Client: The target is a GIY-YIG nuclease family protein from bacteria. Its site mixes acidic and basic side chains with exposed hydrophobic ones, so a binder has to cover greasy surface while accommodating the charges around it. My starting design is an antibody Fv.

Target: MDSARKKELKNAYKSKPVTGGICCIRCSGNQRLLIKATEDIESLRNRFNFAMVTKTCPDPSMRDEWAKYGGESFSFEVLEEIRKGEDQTEKEFSDDINDLYTMWLEKCQQCDLR

Starting design: VH: QVQLQESGPGLVAPSQSLSITCTVSGFLGPNYQVNWVRQPPGKGLEWLGMIYEKGSTAYNSALKSRLSISKDNSKSQVFLKMNSLHTDDTARYYCARSHLFVMHYWGQGTTLTVSS VL: DIVLTQSPASLSASVGETVTITCRASGNISSFLAWYQQKQGKSPQLLVYSASKLADGVPSRFSGSGSGTQYSLKINSLQPEDFGSYYCQHDFSLPLTFGGGTKLEIK

Predicted structure:
């Protein structure tokens, strides 16, 4: 079995697609976007949905918006999805996510958002 | 300066698989992506997907079941693999390096013809 | 997916004229828009990014503008080398999408 084939089999056995990326929580009351990076979008989405069902603020930094505008003003959006690649380590995936977050902050500054 | 060059099989039969290689030279800089973009004859540009500096990937959702992007850093190569080819996959295929998802450097492209 | 609609699809103009090409997005892309030029048989080349910023080496007769869902590329005083196809592309979210293109032909 050649090196490429062995690597392929190992990856298929160990990994399921893990979809991370950049999401945001939006408050429609003042149009604030809170950018969030995550290694697992579905996990983050589930936490947001649970916060909405239990009527709790989805992020501590948005407590003022929560108090002022209420839970119906909050939404969760996925901006960018990325998948863990073949032979990519968990560290490398995390590093890409961190780099993507930094890029999003830079993008917002270039376009005068926030 | 960054240079990219695509190489591929040129002609493939329907239902078979494609592998196109993008060979990259020059400093890519931090936080880069390598994108795959195709252009059918006489038509516009279609983004296929990309691979991030450290190996993460993202795909056009309409095509993702047939696409795989990978890279070999030791050879400075990025690979596009596509399964189950149709005649509609006939196009010029480009690799392009982006920063902040803006594609500053493009290869010259390689033509794939899918025909029986 | 964000759909970009370019108009016109084709345009004939003479050297020395000023032309404007538009790109309308199906949703607010917050100025995350780039413009590319593609000459016949060549690869695309970046002209404008972030809606209005010129890429290095691009002549100042090119300018981009717009916000929200409506964007424009203006070419002042057309030169012979400006004829070709033009594409807008957003980078607000994935997937990255291109407009359908505008073919600029010599009259």
């Amino acid at each position: 079995m050649d090196s490429a084939r062995k690597k392929e089999l190992k990856n298929a056995y160990k990994s399921k697609p893990v979809t991370g990326g950049i999401c945001c929580i939006r408050c429609s009351g003042n149009q604030r976007l809170l950018i969030k990076a995550t290694e697992d979008i579905e996990s983050l989405r589930n936490r947001f949905n649970f916060a909405m069902v239990t009527k709790t603020c989805p992020d501590p930094s948005m407590r003022d918006e929560w108090a002022k505008y209420g839970g119906e003003s909050f939404s969760f959006e996925v901006l960018e999805e990325i998948r863990k690649g073949e032979d990519q380590t968990e560290k490398e995936f995390s590093d890409d996510i961190n780099d993507l977050y930094t890029m999003w902050l830079e993008k917002c500054q270039q376009c005068d958002l926030r | 300066q960054v240079q990219l060059q695509e190489s591929g099989p040129g002609l493939v039969a329907p239902s078979q698989s494609l592998s196109i290689t993008c060979t990259v030279s020059g400093f890519l800089g931090p936080n880069y992506q390598v994108n795959w973009v195709r252009q059918p004859p006489g038509k516009g540009l279609e983004w296929l997907g990309m691979i991030y500096e450290k190996g993460s990937t993202a795909y056009n959702s309409a095509l993702k079941s047939r696409l795989s992007i990978s890279k070999d850093n030791s050879k400075s190569q990025v690979f596009l693999k596509m399964n189950s080819l149709h005649t509609d996959d006939t196009a010029r295929y480009y690799c392009a390096r982006s920063h902040l998802f803006v594609m500053h450097y493009w290869g010259q492209g390689t033509t794939l013809t899918v025909s029986s | 997916d964000i759909v970009l609609t370019q108009s016109p699809a084709s345009l004939s103009a003479s050297v020395g004229e000023t032309v404007t090409i538009t790109c309308r997005a199906s949703g607010n892309i917050s100025s995350f828009l780039a413009w590319y030029q593609q000459k016949q048989g060549k690869s695309p080349q970046l002209l404008v990014y972030s809606a209005s910023k010129l890429a290095d080496g691009v002549p100042s007769r090119f300018s981009g503008s717009g916000s929200g869902t409506q964007y424009s590329l203006k070419i002042n005083s057309l030169q012979p080398e400006d004829f070709g196809s033009y594409y807008c592309q957003h980078d607000f979210s994935l997937p990255l999408t291109f407009g359908g293109g505008t073919k600029l032909e010599i009259k």

Consultant: Every structure and binding change here is a computational prediction, with nothing measured. Binder residues are marked heavy or light, and numbering runs sequentially along each chain, without an antibody scheme. Each round modifies the baseline, the best design so far.

Client: Do heavy Y52→V and K54→I raise, lower or preserve binding?

Consultant: They lower predicted binding sharply, so the baseline stays. Heavy Y52 rests against target I82 and L100, while heavy K54 forms a salt bridge with target D99. The variant has no reliable pose, so the cost of losing the ring and the charge is only an inference.

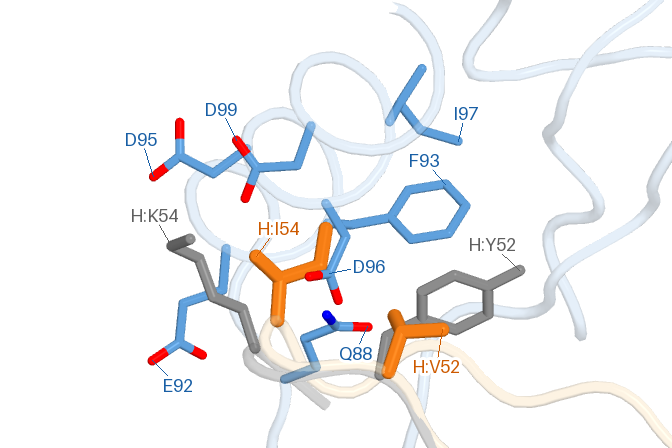
Heavy Y52→V and K54→I are overlaid on the earlier pose near target D96 and D99, with old side chains gray, new ones orange and target residues blue. Dashes in these pictures mark polar contacts in a single prediction; the text follows the consensus of the predictions, so the two can differ.

Client: With light S31→Y, S50→P, D91→Y and F92→Y, is binding tighter or looser?

Consultant: Neither; it is predicted to be about equal, and none is kept. The hydroxyl of light Y92 allows hydrogen bonds to target R26 and E77, but light F32 loses target W104, possibly offsetting them. Light 91 still holds target K107 through its backbone.

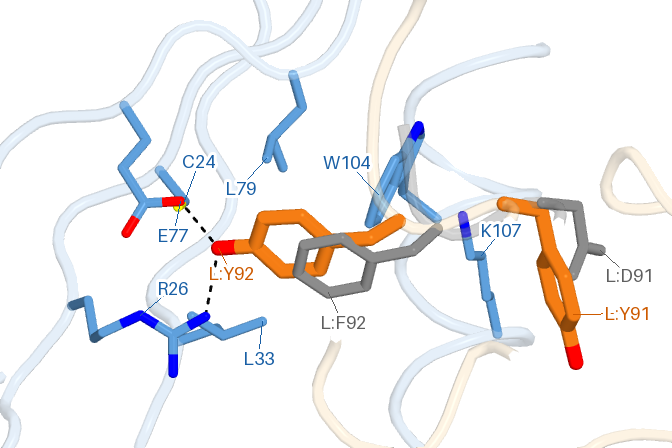
Light F92→Y and D91→Y appear with target R26, E77, L79 and K107.

Client: Assume heavy N31→M and K54→N, with light S30→R and D91→G. Is binding predicted to drop?

Consultant: Yes, steeply, and they are discarded. In the baseline, heavy N31 touches target D99 and M103, and heavy K54 pairs with that same aspartate. Losing the positive charge is again a suspect, but this variant cannot be placed with confidence.

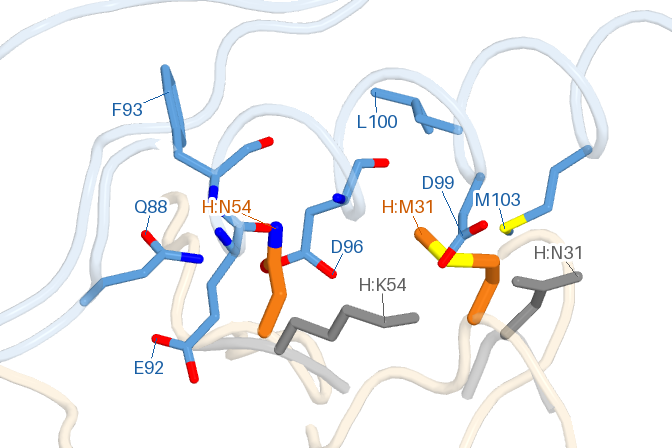
Heavy K54→N and N31→M are overlaid on the earlier pose near target D96, D99 and M103.

Client: What do heavy G55→S, light D91→S and light F92→E do to binding?

Consultant: They preserve it in the prediction, leaving the baseline unchanged. Heavy 55 and light 91 keep their hydrogen bonds to target D96 and K107, respectively; these use the backbone, so they can survive a side-chain change. Light 92 trades packing against target L79 for a backbone bond to target K107.

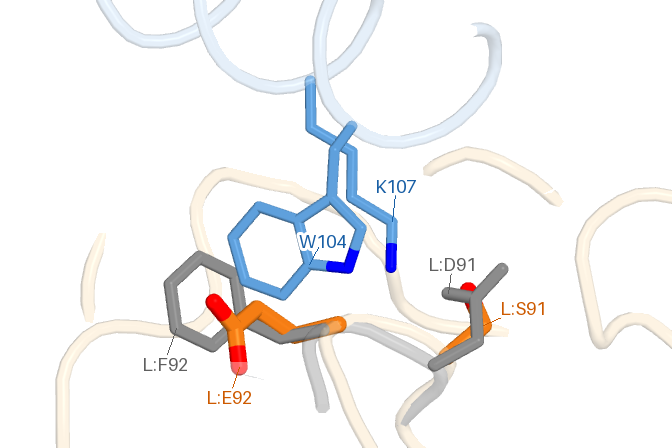
Light F92→E and D91→S appear with target W104 and K107, the old binder overlaid on the new pose.

Client: Does a variant with heavy K54→R, heavy M103→F and light S31→I bind more tightly or more loosely?

Consultant: More tightly, by prediction, and it becomes the baseline. Where lysine forms a salt bridge with target D99, heavy R54 bridges both D96 and D99, as its broad guanidinium group permits. That plausibly explains the gain, though no substitution is isolated. Light I31 touches target C111 as serine does, and heavy 103 has no steady contact either way.

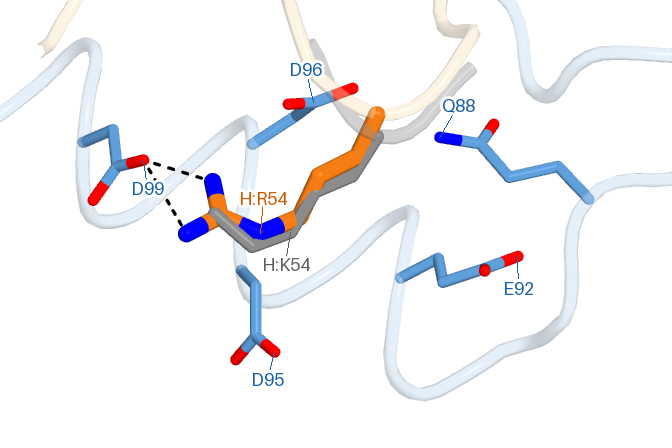
Heavy K54→R appears with target E92, D95, D96 and D99.

Client: Suppose heavy Y52→L, heavy R54→V and light S30→A are introduced. Does predicted binding fall?

Consultant: Yes, it falls, so they are dropped. Heavy L52 still meets target L100 but lacks the hydrogen bond that tyrosine makes to target E80 in this baseline. Heavy V54 keeps the backbone bonds and loses the salt bridges. New light-chain contacts with target Q110 and L113 apparently cannot compensate.

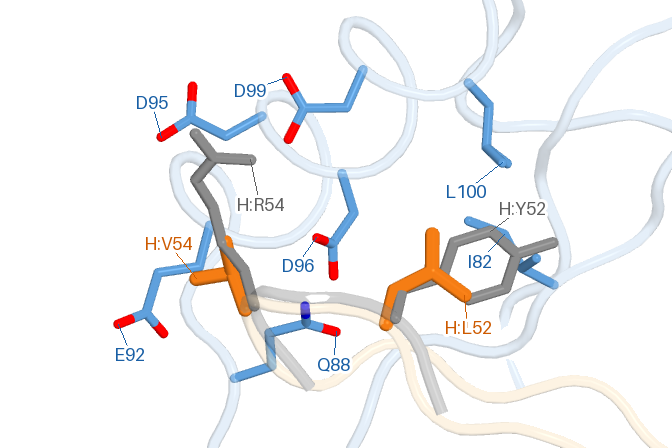
Heavy R54→V and Y52→L appear with target I82, D96, D99 and L100.

Client: Indicate the effect on binding of heavy Y52→N, heavy S56→G and light K53→S.

Consultant: A large predicted loss; the baseline stands. The substitutions remove the ring at heavy 52, the heavy S56 hydroxyl that bonds to target Q88 and D96, and the light lysine that reaches the backbone of target Q110. Any could matter, and there is no trustworthy pose to consult.

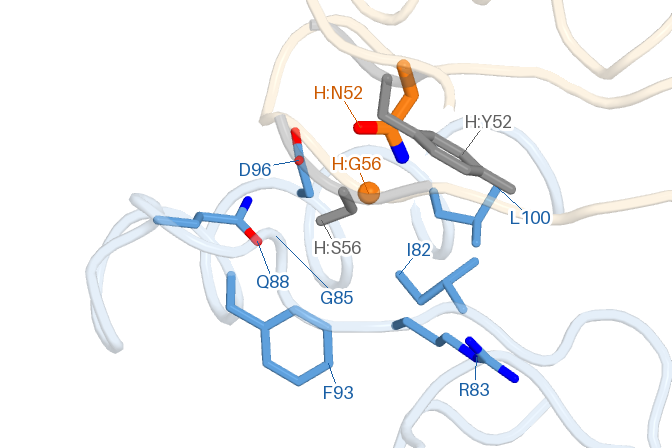
Heavy S56→G and Y52→N are overlaid on the earlier pose near target I82, Q88, D96 and L100.

Client: Do light F92→L and L94→W tighten or loosen binding?

Consultant: Neither, in the model, so they are left out. Light L92 gives up the ring's packing against target R26 and L79. Light 94 loses its backbone pairing with target L79, but the tryptophan touches target E81 and bonds to its backbone, perhaps an even exchange.

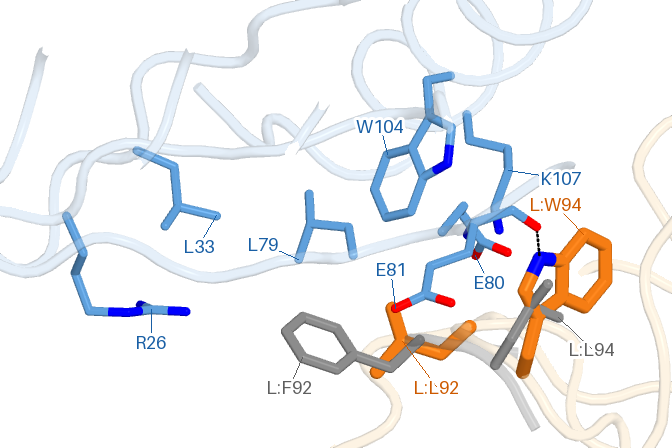
Light L94→W and F92→L appear with target R26, L79, E80 and E81.

Client: Assume heavy Y52→D with light S30→D and S93→G. Should binding drop?

Consultant: Yes, it is predicted to drop a long way, and nothing carries forward. Heavy Y52 bonds to target E80, which an aspartate would probably repel, and light S93 lies against target L79. With no dependable pose for the variant, the cause stays uncertain.

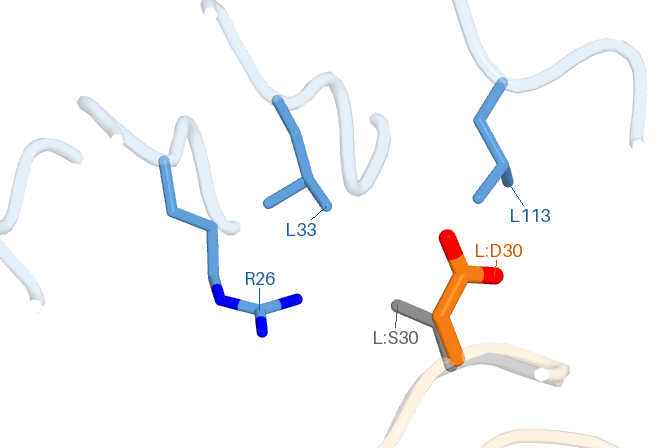
Light S30→D is overlaid on the earlier pose near target R26, L33 and L113.

Client: Do heavy E53→D and T57→N raise, lower or preserve binding?

Consultant: They preserve computed binding, and the baseline stays. The shorter acid at heavy 53 no longer crowds the like charge of target D99, without evident benefit. Heavy 57 pairs with target R83 backbone to backbone, which either residue can do.

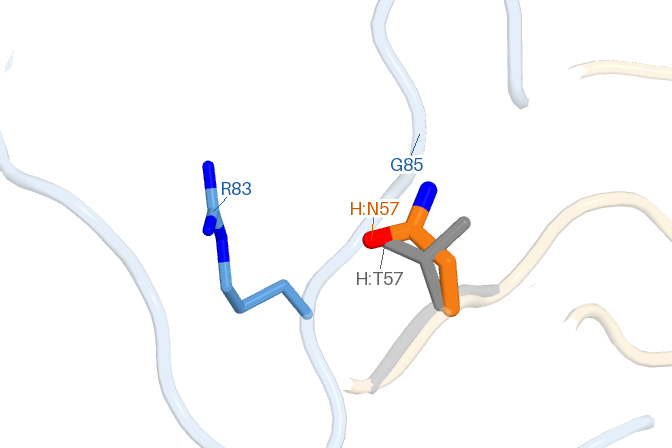
Heavy T57→N appears with target R83 and G85.

Client: Is binding tighter or looser with heavy G55→I and L100→I, plus light Y49→F and F92→L?

Consultant: Looser, the model says, so they are rejected. Heavy I55 touches target Q88 but loses the backbone bond to target D96. Heavy 100 exchanges hydrophobic target M103 for charged E106, and light 92 loses target R26. These losses may add up; light 49 makes no steady contact.

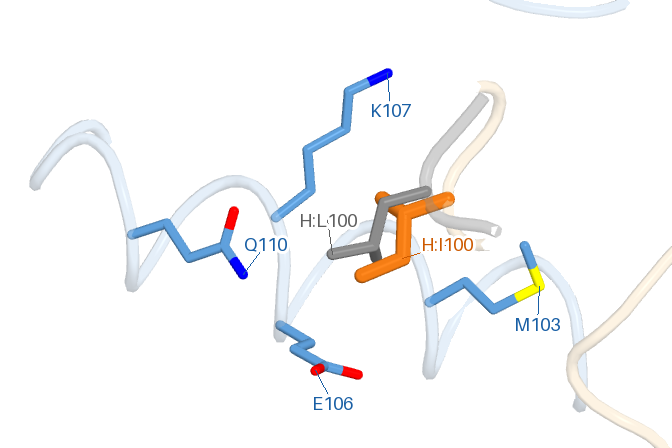
Heavy L100→I appears with target M103, E106, K107 and Q110.

Client: Given heavy N31→V and light Y49→M, is a drop predicted?

Consultant: No, binding is predicted to stay level, and neither is adopted. Heavy 31 lets go of target D99 and M103, suggesting those contacts contribute little in this baseline. Light 49 again has no lasting contact.

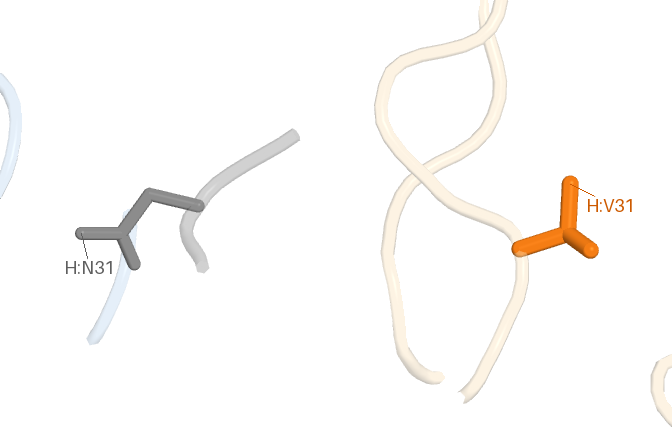
Heavy N31→V is shown with the old binder overlaid on the new pose and no target residue near enough to draw.

Client: Indicate what heavy G55→T, heavy T57→Q and light F32→Q do to binding.

Consultant: They leave predicted binding about the same, so the baseline holds. Light 32 swaps aromatic packing against target W104, K107 and L113 for a hydrogen bond to K107 and contact with C111, which may compensate. Heavy T55 only grazes the target, while heavy Q57 keeps the backbone pairing with target R83.

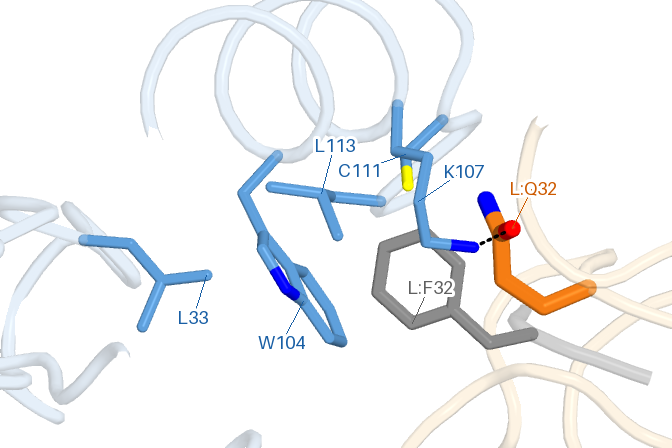
Light F32→Q appears with target W104, K107, C111 and L113.

Client: Do heavy F101→D and light D91→E make binding tighter or looser?

Consultant: Much tighter in the prediction, and this becomes the baseline. The local contacts do not explain it. Heavy 101 abandons packing against target L100, M103 and W104 and puts an acid near target E80, while light 91 loses a salt bridge to target K107. New backbone bonds elsewhere may help, from heavy L100 to target K107 and from light N28 to target R26.

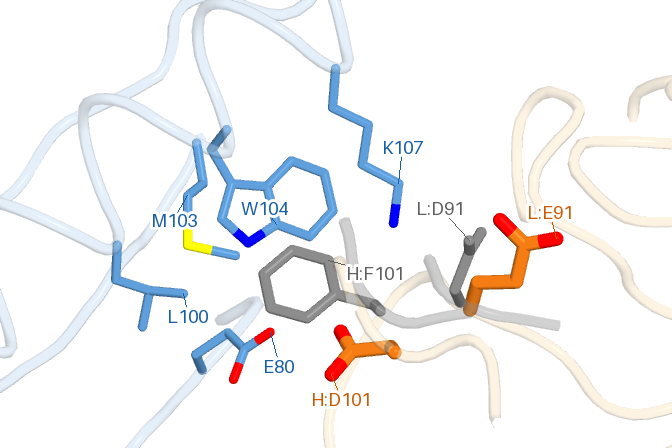
Heavy F101→D and light D91→E appear with target E80, M103, W104 and K107.

Client: Assume heavy Y52→R, S56→R and D101→F, with light E91→D. Is binding predicted to drop?

Consultant: No, it is predicted to rise, and all four enter the baseline. Heavy R52 and R56 replace neutral hydrogen bonds with salt bridges to target E80 and D96, respectively, while touching target L100 and I82. Arginine's long stem and charged tip seem suited to acids bordering hydrophobic surface. The other two substitutions undo the previous round, restoring ring packing against target M103 and W104 and the salt bridge to target K107, so credit cannot be divided.

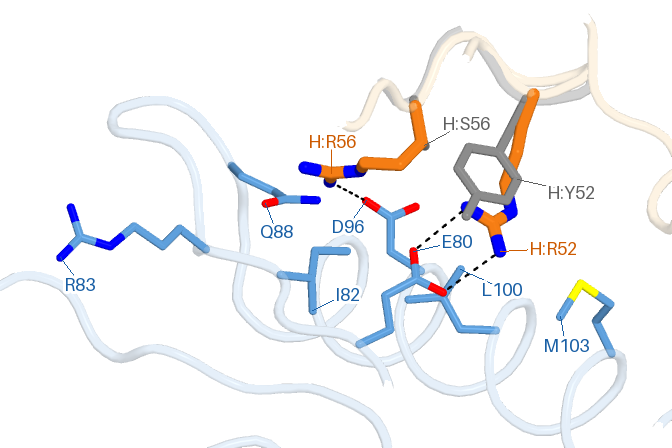
Heavy S56→R and Y52→R appear with target E80, I82, D96 and L100, the old binder overlaid on the new pose.

Client: Does heavy R54→Y, together with light N28→Q, F92→M and L94→F, raise, lower or preserve binding?

Consultant: The set lowers predicted binding greatly and is discarded. Heavy 54 loses its salt bridges to target D96 and D99, with no steady contact in their place. Light 28 loses its hydrogen bonds to target R26, bonding to Q31 instead, and light 92 shifts to target L33. Light F94 keeps leucine's contacts, making it the least likely cause.

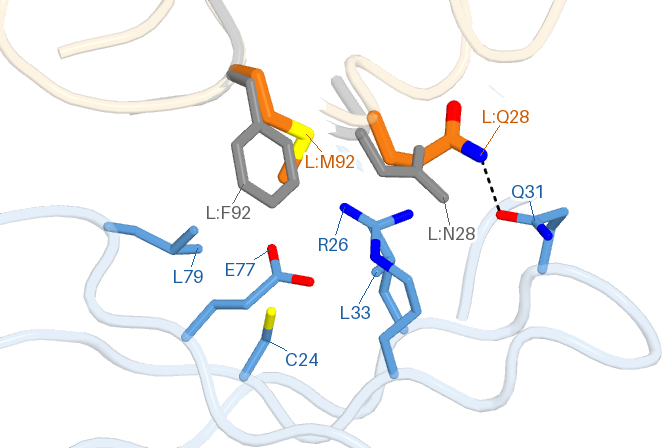
Light F92→M and N28→Q appear with target R26, Q31, L33 and L79.

Client: With heavy R56→K, light N28→G and light S30→F, is the hold tighter or looser?

Consultant: Far looser, as modelled, so the baseline stays. Heavy K56 retains the salt bridge to target D96, which points suspicion at the light chain. There, both side-chain hydrogen bonds to target R26 disappear, and the packing of light F30 around that arginine seems a poor replacement.

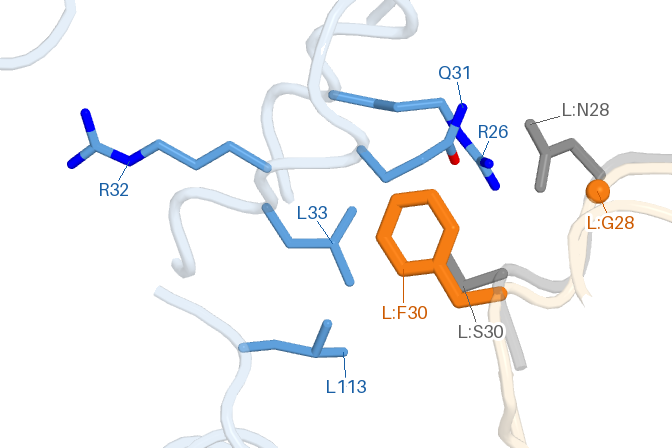
Light S30→F and N28→G appear with target R26, Q31, L33 and L113.

Client: Suppose heavy V34→L, E53→D and R54→K are introduced. Is binding expected to fall?

Consultant: No, it is expected to stay level, and they are not kept. Heavy K54 holds target D99 but loses the bridge to target D96, which heavy R56 still engages. A positive charge at heavy 54 appears sufficient here. Heavy 34 and 53 have no steady contacts.

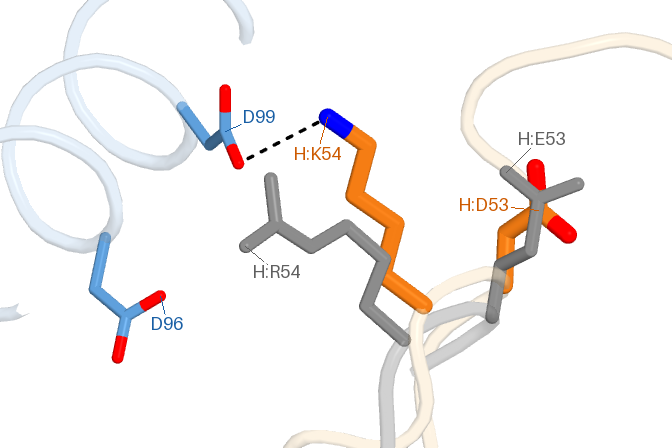
Heavy R54→K and E53→D appear with target D96 and D99.

Client: Which design comes out best overall?

Consultant: The one carrying heavy Y52→R, K54→R, S56→R and M103→F, with light S31→I. It is predicted to bind far better than the start, with a confidently modelled interface.

Final design: VH: QVQLQESGPGLVAPSQSLSITCTVSGFLGPNYQVNWVRQPPGKGLEWLGMIRERGRTAYNSALKSRLSISKDNSKSQVFLKMNSLHTDDTARYYCARSHLFVFHYWGQGTTLTVSS VL: DIVLTQSPASLSASVGETVTITCRASGNISIFLAWYQQKQGKSPQLLVYSASKLADGVPSRFSGSGSGTQYSLKINSLQPEDFGSYYCQHDFSLPLTFGGGTKLEIK

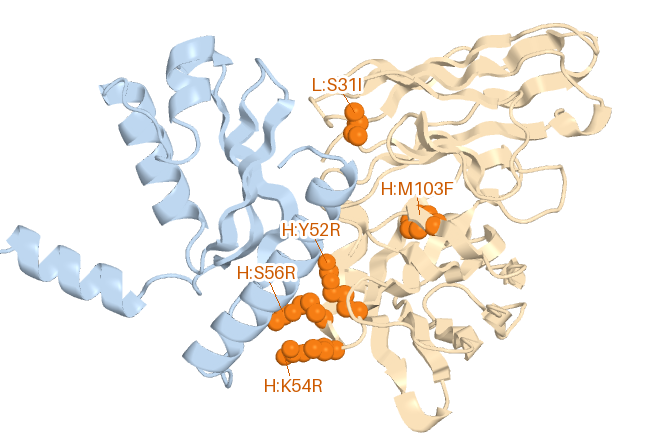
The whole final complex shows the target in pale blue and the binder in pale orange, with side chains that differ from the start as orange spheres.

Client: What does this target want from a binder?

Consultant: The predictions favor long, positive side chains at heavy 52, 54 and 56, facing target E80, D96 and D99. The best design has arginine at all three, though lysine appears to serve at heavy 54. They also favor small polar side chains at light 28 and 30 that hydrogen-bond to target R26.

Between these polar anchors, hydrophobic heavy L100 and F101 cover target M103 and K107, light I31 and F32 cover target C111 and L113, and light 92 to 94 lie along target L79. Light D91 pairs with target K107. This middle region seems more adaptable: light 32, 91, 92 and 94 each tolerate some changes, and aspartate at heavy 101 features in a large predicted gain.

The predictions argue against uncharged residues at heavy 54, shorter or acidic ones at heavy 52, and giving up the light-chain bonds to target R26. Each of these preferences is inferred from substitutions made in combination.